The target is a DUF4279 domain-containing protein from Alphaproteobacteria, or possibly one domain of it, and the binder is a 93-residue miniprotein. Every structure and outcome here is a model's prediction, and none has been checked by experiment.

Target sequence: MAGIGRTVLTLRFFGEDLHPAELTRLLGSEPTKSELKGDVRPSGHVAKAGSWRLSVEDRAPGDLECQIRNLFAGLTADVGTWTALSSRYRGDLFCGLFMQQGNEGLDLEPETLAMIGNRGLRLAVDIYDPGDDEP

Starting binder: GIVVKVKSVQKLLAIVRKLAKRTGLELFEEYTPEVAVYLLYNAKGEEAAEVYYDKKEKIVTFYGFETEDLESATPEQIAEAFIKAAREAGVEV

Backbone model:
């Protein structure tokens, strides 16, 4: 079975009262990007909520299992911290699946699924087909 | 900003990666079900460009910004690099 052509993984937390420095301290890593509610980008877009995002290195060919394990290995192992954060804020793992062919599969081990669920995180998956550029 | 049609997220990503490489800007990717947003930062951490993609309408809006870092590409240089990369990918601009 052909694997996914490229996988992108980002841990995300959102909340109106989210203070990124608190998440950095509790999770044990600097985010790749964070915003406070009301932050204005130069484009004029206004952040509707606070956010804390941590992206890991993309994989091509895709390897979402490895990306998830590596992400969690770099962060706190204290499940109580995770469940407290996920009860206060919307937490998810954003998974971008960039297909290179029309039929590609994804498989996560039961242990990996349990790690996600035990931390109170949603799995948010976007699947991008190869487009009009031919196989 | 510049407004163009691009057929897919994967085609746009290829264009934006080429843009980032040619301008020396750091690329950050944001996705929701409705949009893809590509943020480009200079070495001082200032947002120099933003590429916003409506996935349903397949419309890209490009924004370039003045920054305080005089050593980095100007908004005009970034816009020209975007136009060149899009044309190389077959996009009408």
């Amino acid at each position: 079975m052909a694997g996914i052509g490229r996988t992108v993984l980002t841990l995300r937390f959102f909340g109106e009262d989210l203070h990124p420095a608190e998440l950095t301290r509790l999770l044990g890593s600097e985010p790749t990007k964070s915003e406070l509610k009301g932050d204005v980008r130069p484009s004029g877009h206004v952040a509707k909520a606070g956010s804390w995002r941590l992206s890991v290195e993309d994989r091509a060919p895709g390897d979402l299992e490895c990306q998830i394990r590596n992400l969690f290995a770099g962060l706190t192992a204290d499940v109580g911290t995770w469940t407290a954060l996920s009860s206060r804020y919307r937490g998810d793992l954003f998974c971008g699946l960039f297909m290179q062919q029309g039929n590609e599969g994804l498989d996560l081990e039961p242990e990996t699924l349990a790690m996600i669920g035990n931390r109170g995180l949603r799995l948010a998956v976007d699947i991008y087909d190869p487009g009009d550029d031919e196989p | 900003g510049i407004v163009v049609k691009v057929k897919s997220v994967q085609k746009l990503l290829a264009i934006v990666r080429k843009l980032a490489k040619r301008t020396g800007l750091e690329l950050f990717e944001e996705y929701t079900p409705e949009v893809a947003v590509y943020l480009l930062y200079n070495a001082k951490g200032e947002e120099a460009a933003e590429v916003y993609y409506d996935k349903k309408e397949k419309i890209v809006t490009f924004y370039g910004f003045e920054t305080e870092d005089l050593e980095s590409a100007t908004p005009e240089q970034i816009a020209e690099a975007f136009i060149k990369a899009a044309r190389e990918a077959g996009v009408e601009v």

The site spans several target strands and their neighbouring loops. It offers aromatic rings (Phe94, Phe98, Tyr128), positive side chains (Arg6, Arg12, Lys33, Arg41, Arg53), acidic ones (Asp58, Asp126) and a loop carrying Pro42, Ser43 and His45. Each design below is made from, and compared with, the current lead, which at first is the starting binder.

The first design combines K7R, E29K, P33S and Y52F, and against the current lead it likely loses on binding. It has no reliable modelled pose, so only the old contacts offer clues. Binder Glu29 forms a salt bridge with target Arg6, and a lysine there would put positive beside positive. That is a plausible cost, though any of the replacements could contribute.

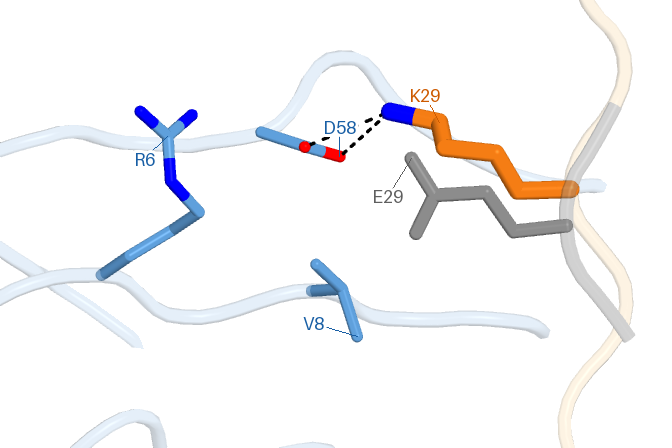
E29K near target Arg6, Val8 and Asp58, with the old side chain gray, the new one orange and target residues blue. Each close-up shows one of several predicted models, with close polar atoms joined by dashes; the text follows the consensus of the predictions, so the two can differ.

With Q10Y, E29W, Y31P and P33R, predicted affinity falls sharply, and again the binder finds no dependable placement. In the lead, Gln10 hydrogen-bonds to the backbone of target Met99, Tyr128 and Asp129, while Tyr31 rests against the target's aromatic rings. Proline lacks both an aromatic ring and the backbone NH that a strand normally uses, so it looks ill suited to position 31.

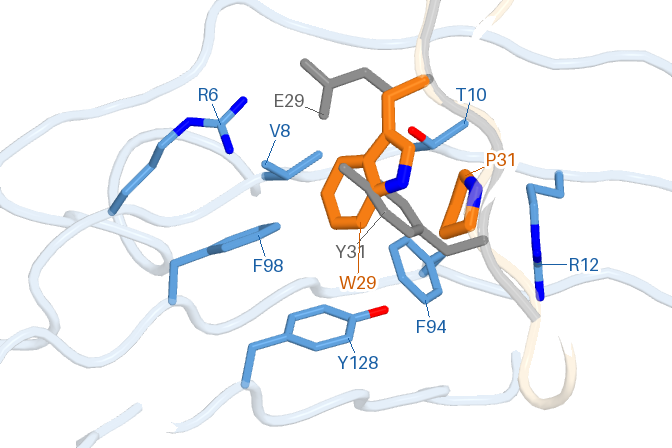
Y31P and E29W laid onto the earlier design's pose, near target Arg6, Arg12, Phe94, Phe98 and Tyr128.

In the L39Y design, modelled recognition of the target is poorer than in the current lead. Leu39, on the binder's third strand, lies against target Lys33 and Arg41, whose long carbon stems can serve as hydrophobic surface. Tyrosine only grazes them, and binder Glu30 switches its salt bridge from target Arg41 to Arg53. The flat, rigid ring apparently fits less well than leucine's branched tip.

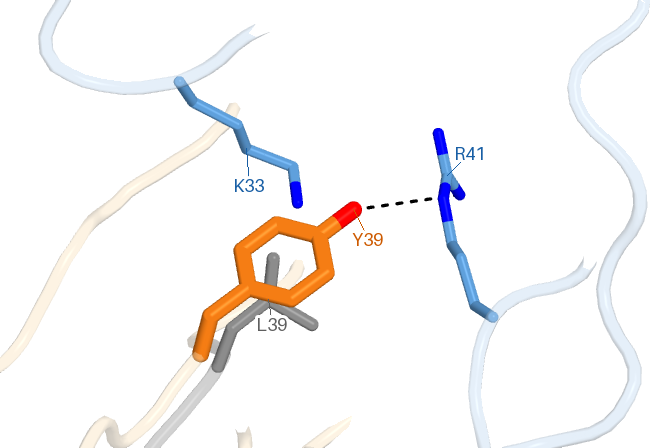
L39Y beside target Lys33 and Arg41.

Introducing G1P and P33F raises the binder's predicted affinity. Position 1 makes no lasting target contact either way. In the loop after the second strand, Pro33 hardly reaches target Asp126, whereas Phe33 settles against Phe94, Ala124 and Asp126. Binder Glu30 also gains a salt bridge to target Arg53, although Tyr31, Leu39 and Tyr41 give up some contact. Covering hydrophobic surface with the new ring is the likeliest benefit, and both replacements are carried forward.

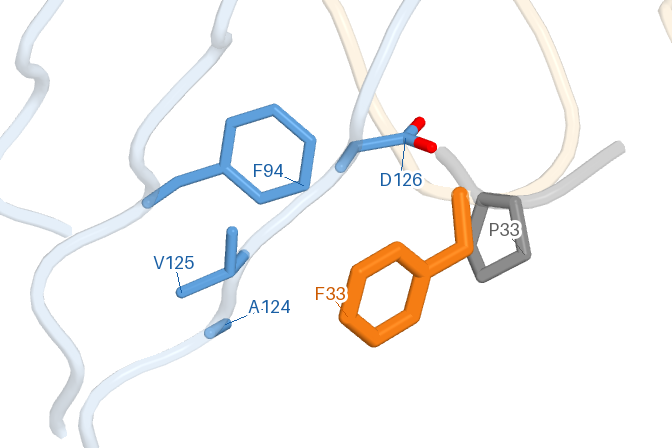
P33F beside target Phe94, Ala124, Val125 and Asp126.

The next design pairs E30R with T32I and likely loses heavily to the current lead, with no trustworthy pose. Binder Glu30 had been bridging target Arg41 and Arg53, so an arginine would presumably turn attraction into repulsion. Thr32 made only glancing contacts, and the isoleucine's share of the loss is unknown.

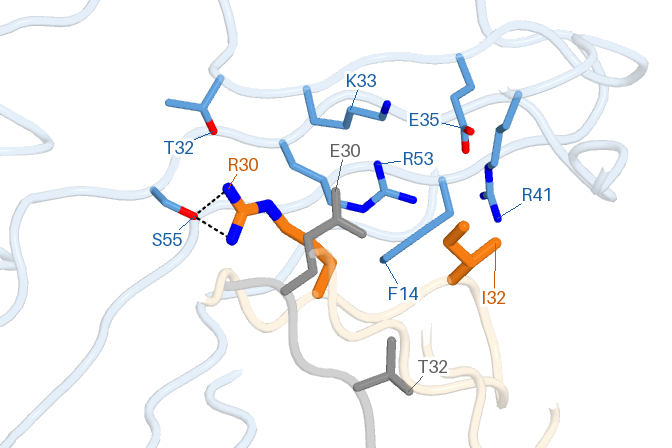
E30R and T32I near target Lys33, Arg41 and Arg53.

With T32N alone, computed affinity increases. Where threonine merely brushed the target, asparagine hydrogen-bonds to its Arg12 and Arg53, and binder Tyr31 regains its packing on target Tyr128. The amide reaches a little farther than threonine's hydroxyl, and its oxygen is a good acceptor for arginine, which probably explains the gain. This design becomes the current lead.

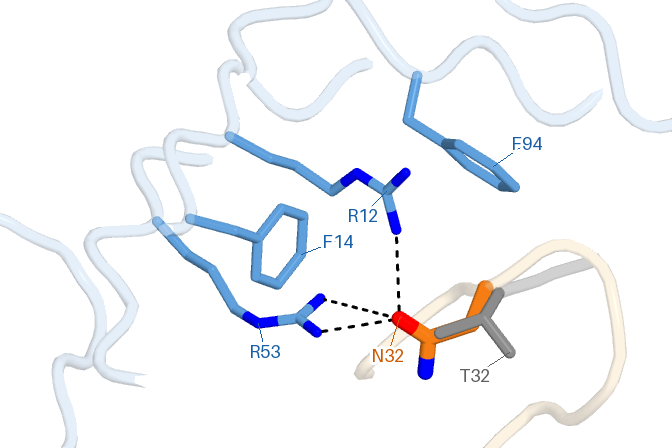
T32N among target Arg12, Phe14, Arg53 and Phe94.

With R17Y, E29Q, Y31L and Y63N, predicted recognition is far poorer than in the current lead. Tyr17 looks helpful, removing a positive charge near target Arg6 and hydrogen-bonding to Arg6 and Asp58. However, Gln29 trades the Arg6 salt bridge for a backbone hydrogen bond with target Ser55, Leu31 fails to reach target Tyr128, and Asn63 loses the old ring's packing on target Ser43 and His45. These losses seem to outweigh the new bonds.

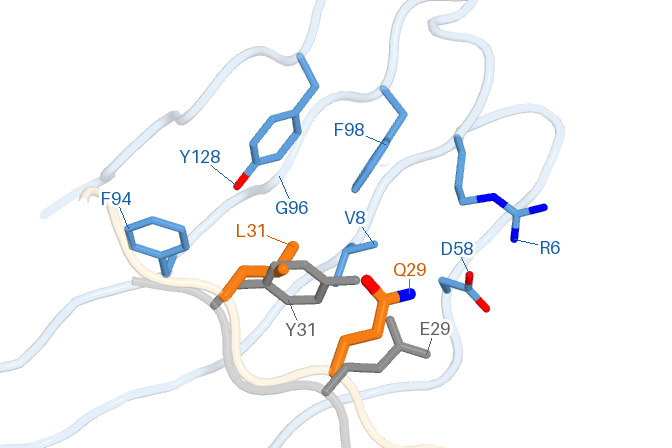
Y31L and E29Q near target Arg6, Asp58, Phe94, Phe98 and Tyr128.

Introducing V37I and Y52F lowers expected affinity. Binder position 37 still only skims target Arg41, position 52 still leans on target His45, and binder Arg17 even picks up a salt bridge to target Asp58. The contacts do not explain this result.

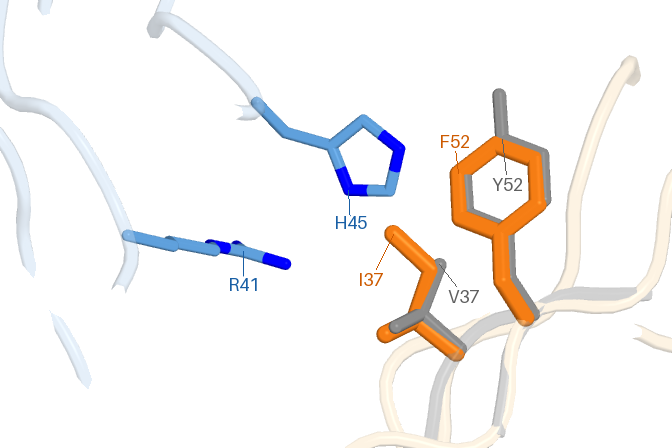
Y52F and V37I near target Arg41 and His45.

A design with N32M and Y52D likely binds much more weakly than the current lead, and its pose is uncertain. Methionine cannot reproduce Asn32's hydrogen bonds to the target arginines, and aspartate removes the ring that lay against target His45. Either change could be responsible.

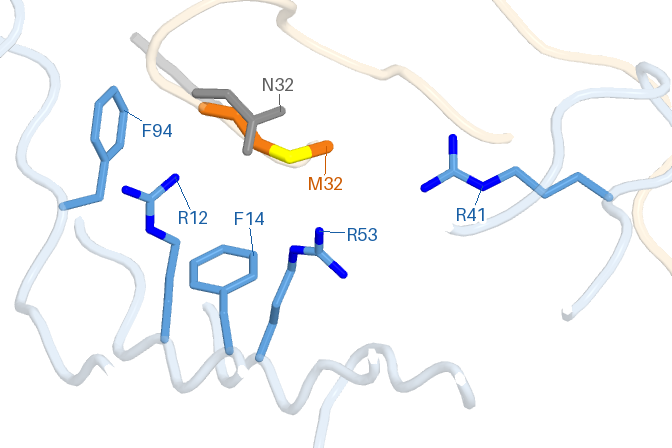
N32M among target Arg12, Arg41, Arg53 and Phe94.

For Y31H with Y41F, predicted affinity drops steeply, and no convincing pose emerges. Binder Tyr41 was scarcely touching target Lys33, whereas Tyr31 was nestled among target Val8, Phe94, Phe98 and Tyr128. Suspicion therefore falls on histidine, which is smaller and more polar and would cover that hydrophobic patch less well.

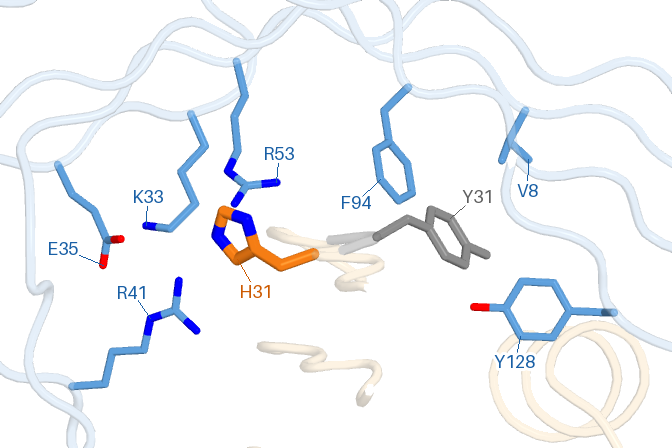
Y31H laid onto the earlier design's pose, near target Val8, Phe94 and Tyr128.

In the design carrying E47L and E50N, modelled recognition is much poorer. Leu47 keeps the contact with target Pro42, but the shorter, neutral Asn50 loses Glu50's hydrogen bonds to target Ser43 and His45. Binder Phe28 and Leu39 also shed packing, and Glu30 moves from target Arg41 to Lys33. Glu50 may help hold this side of the interface in place.

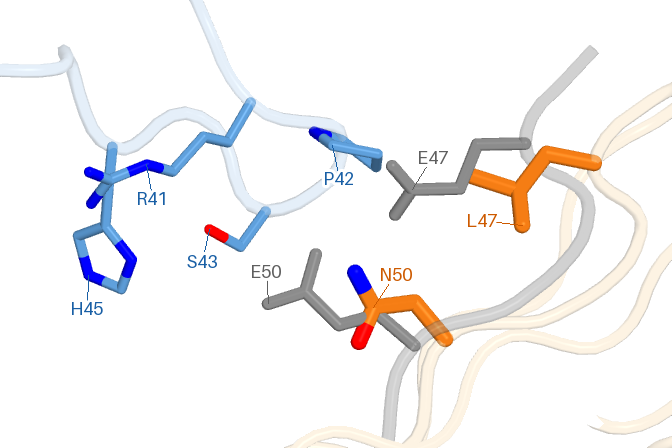
E50N and E47L beside target Arg41, Pro42, Ser43 and His45.

Introducing K7P, V37T, Y52R and K55F lowers predicted affinity. Pro7 and Thr37 lose contacts that were already faint, and Arg52 has little hold on target His45. Phe55 still lies against target Tyr128 but cannot keep lysine's hydrogen bond to it or the salt bridge to target Asp126. Binder Glu30, Tyr31 and Asn32 lose contacts too. A ring seems to do only part of the lysine's job.

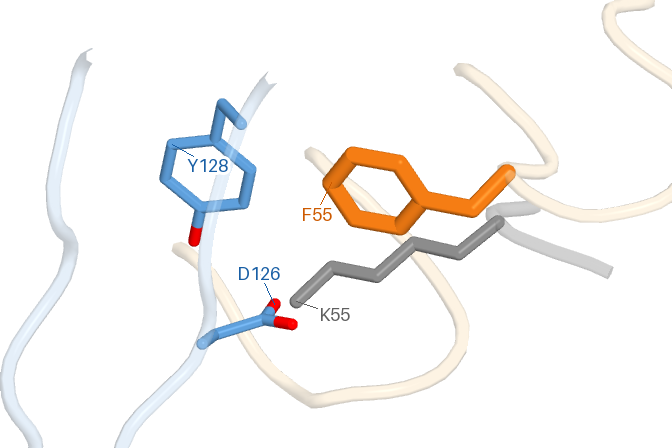
K55F beside target Asp126 and Tyr128.

Against the current lead, the combination of K7N, S8Y, Q10F and K11Y likely loses by a wide margin, and the model cannot place it with confidence. Binder positions 7, 8 and 11 had little or no target contact, which points toward Gln10 on the first helix. Phenylalanine has no amide with which to hydrogen-bond to the target backbone, though the added bulk of the tyrosines may also matter.

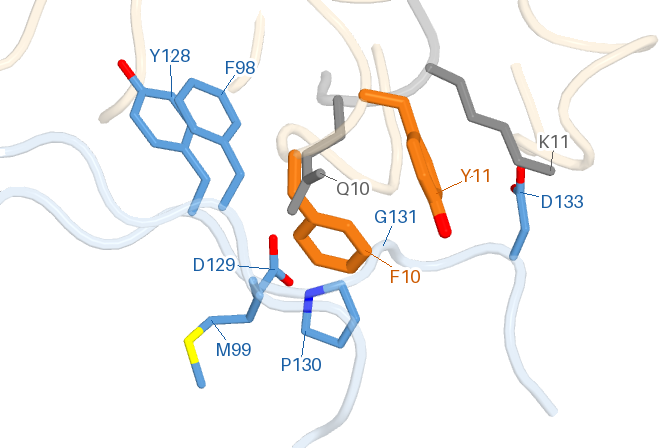
Q10F and K11Y laid onto the earlier design's pose, near target Phe98, Met99, Tyr128 and Asp129.

With L13F, A43S, Y52F and G64S, computed affinity increases. Leu13, on the first helix, had no persistent target contact in the lead, but Phe13 reaches Arg6 and Phe98, offering a ring face that suits both arginine and aromatic partners. Binder Val9 also meets target Phe98, and Glu50 gains a salt bridge to target Arg41. Neither new serine engages the target, and Phe52 keeps the His45 contact. Phe13 is the most plausible contributor, but all four replacements enter the current lead together.

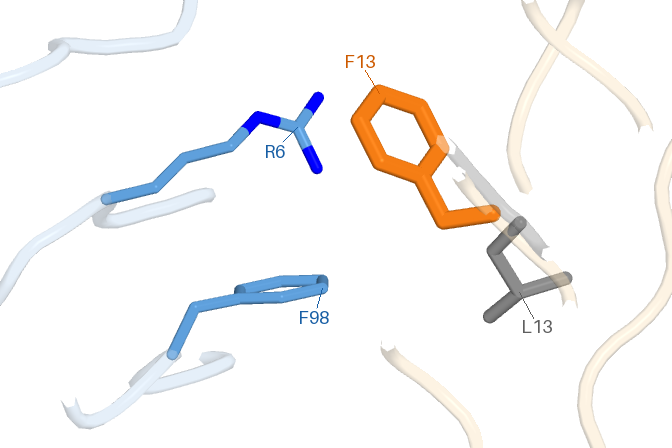
L13F beside target Arg6 and Phe98.

With F13W and Y41E, predicted recognition is improved over the current lead. Tryptophan presents a broader ring to the same target Arg6 and Phe98. On the third strand, Glu41 turns tyrosine's marginal contact with target Lys33 into a salt bridge. Either could account for the gain, which comes despite binder Glu50 losing its bridge to target Arg41 and Glu29 sitting near the like-charged target Asp58. Both replacements are kept.

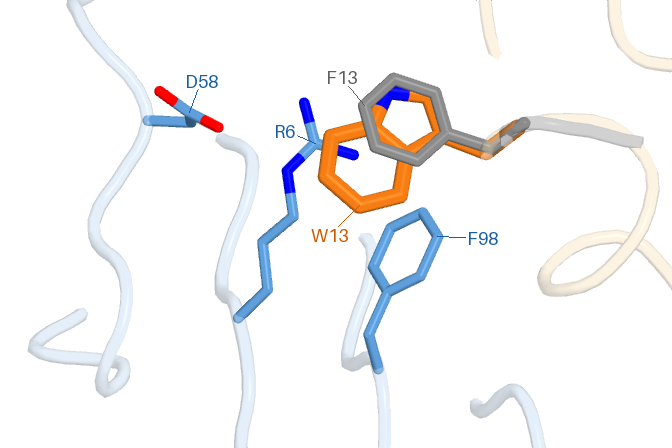
F13W near target Arg6, Asp58 and Phe98.

Introducing K11N and L39Y lowers expected affinity. Binder position 11 stays clear of the target, while Tyr39 holds target Lys33 but lets go of Arg41. Binder Phe28 and Glu41 lose their contacts with that lysine, and Trp13 slips off target Phe98. This agrees with the earlier result for L39Y alone, suggesting that the ring disturbs its neighbours.

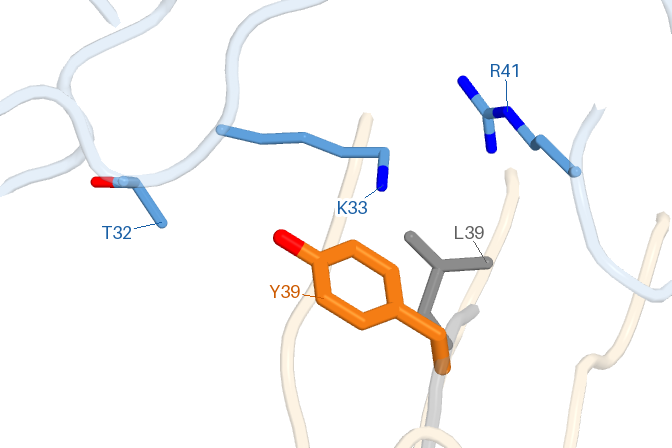
L39Y near target Thr32, Lys33 and Arg41.

The best design overall is thus the one that introduces F13W and Y41E. Relative to the starting binder it carries G1P, L13W, T32N, P33F, Y41E, A43S, Y52F and G64S, and it is predicted to bind far better, with a confidently modelled interface.

Its sequence: PIVVKVKSVQKLWAIVRKLAKRTGLELFEEYNFEVAVYLLENSKGEEAAEVFYDKKEKIVTFYSFETEDLESATPEQIAEAFIKAAREAGVEV

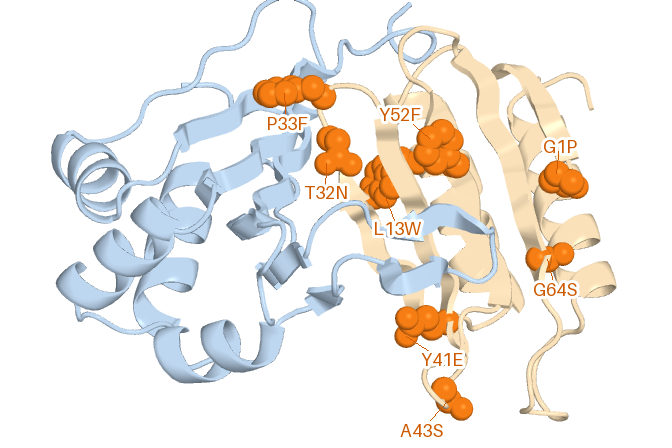
The whole complex, with the target pale blue, the binder pale orange and side chains that differ from the start as orange spheres.

For this target, the predictions favor large aromatic side chains over its hydrophobic patch: binder Tyr31 in the middle, Trp13 against target Arg6 and Phe98, and Phe33 against target Phe94 and Ala124. Around the patch they favor matched polar groups. Binder Glu29, Glu30 and Glu41 pair with target Arg6, Arg41 and Lys33 respectively, while Asn32 hydrogen-bonds to target Arg12. Binder Gln10 grips the target backbone, Lys55 meets target Asp126 and Tyr128, and Glu50, Tyr63 and Phe65 hold the target loop around Ser43.

The predictions disfavor tyrosine in place of Leu39, positive charge at binder positions 29 and 30, smaller residues at 31, and side chains at 10, 32, 50 or 55 that give up the polar contacts. Only the preferences for Asn32 and Leu39 rest on single replacements; the others are inferred from contacts and from changes made together.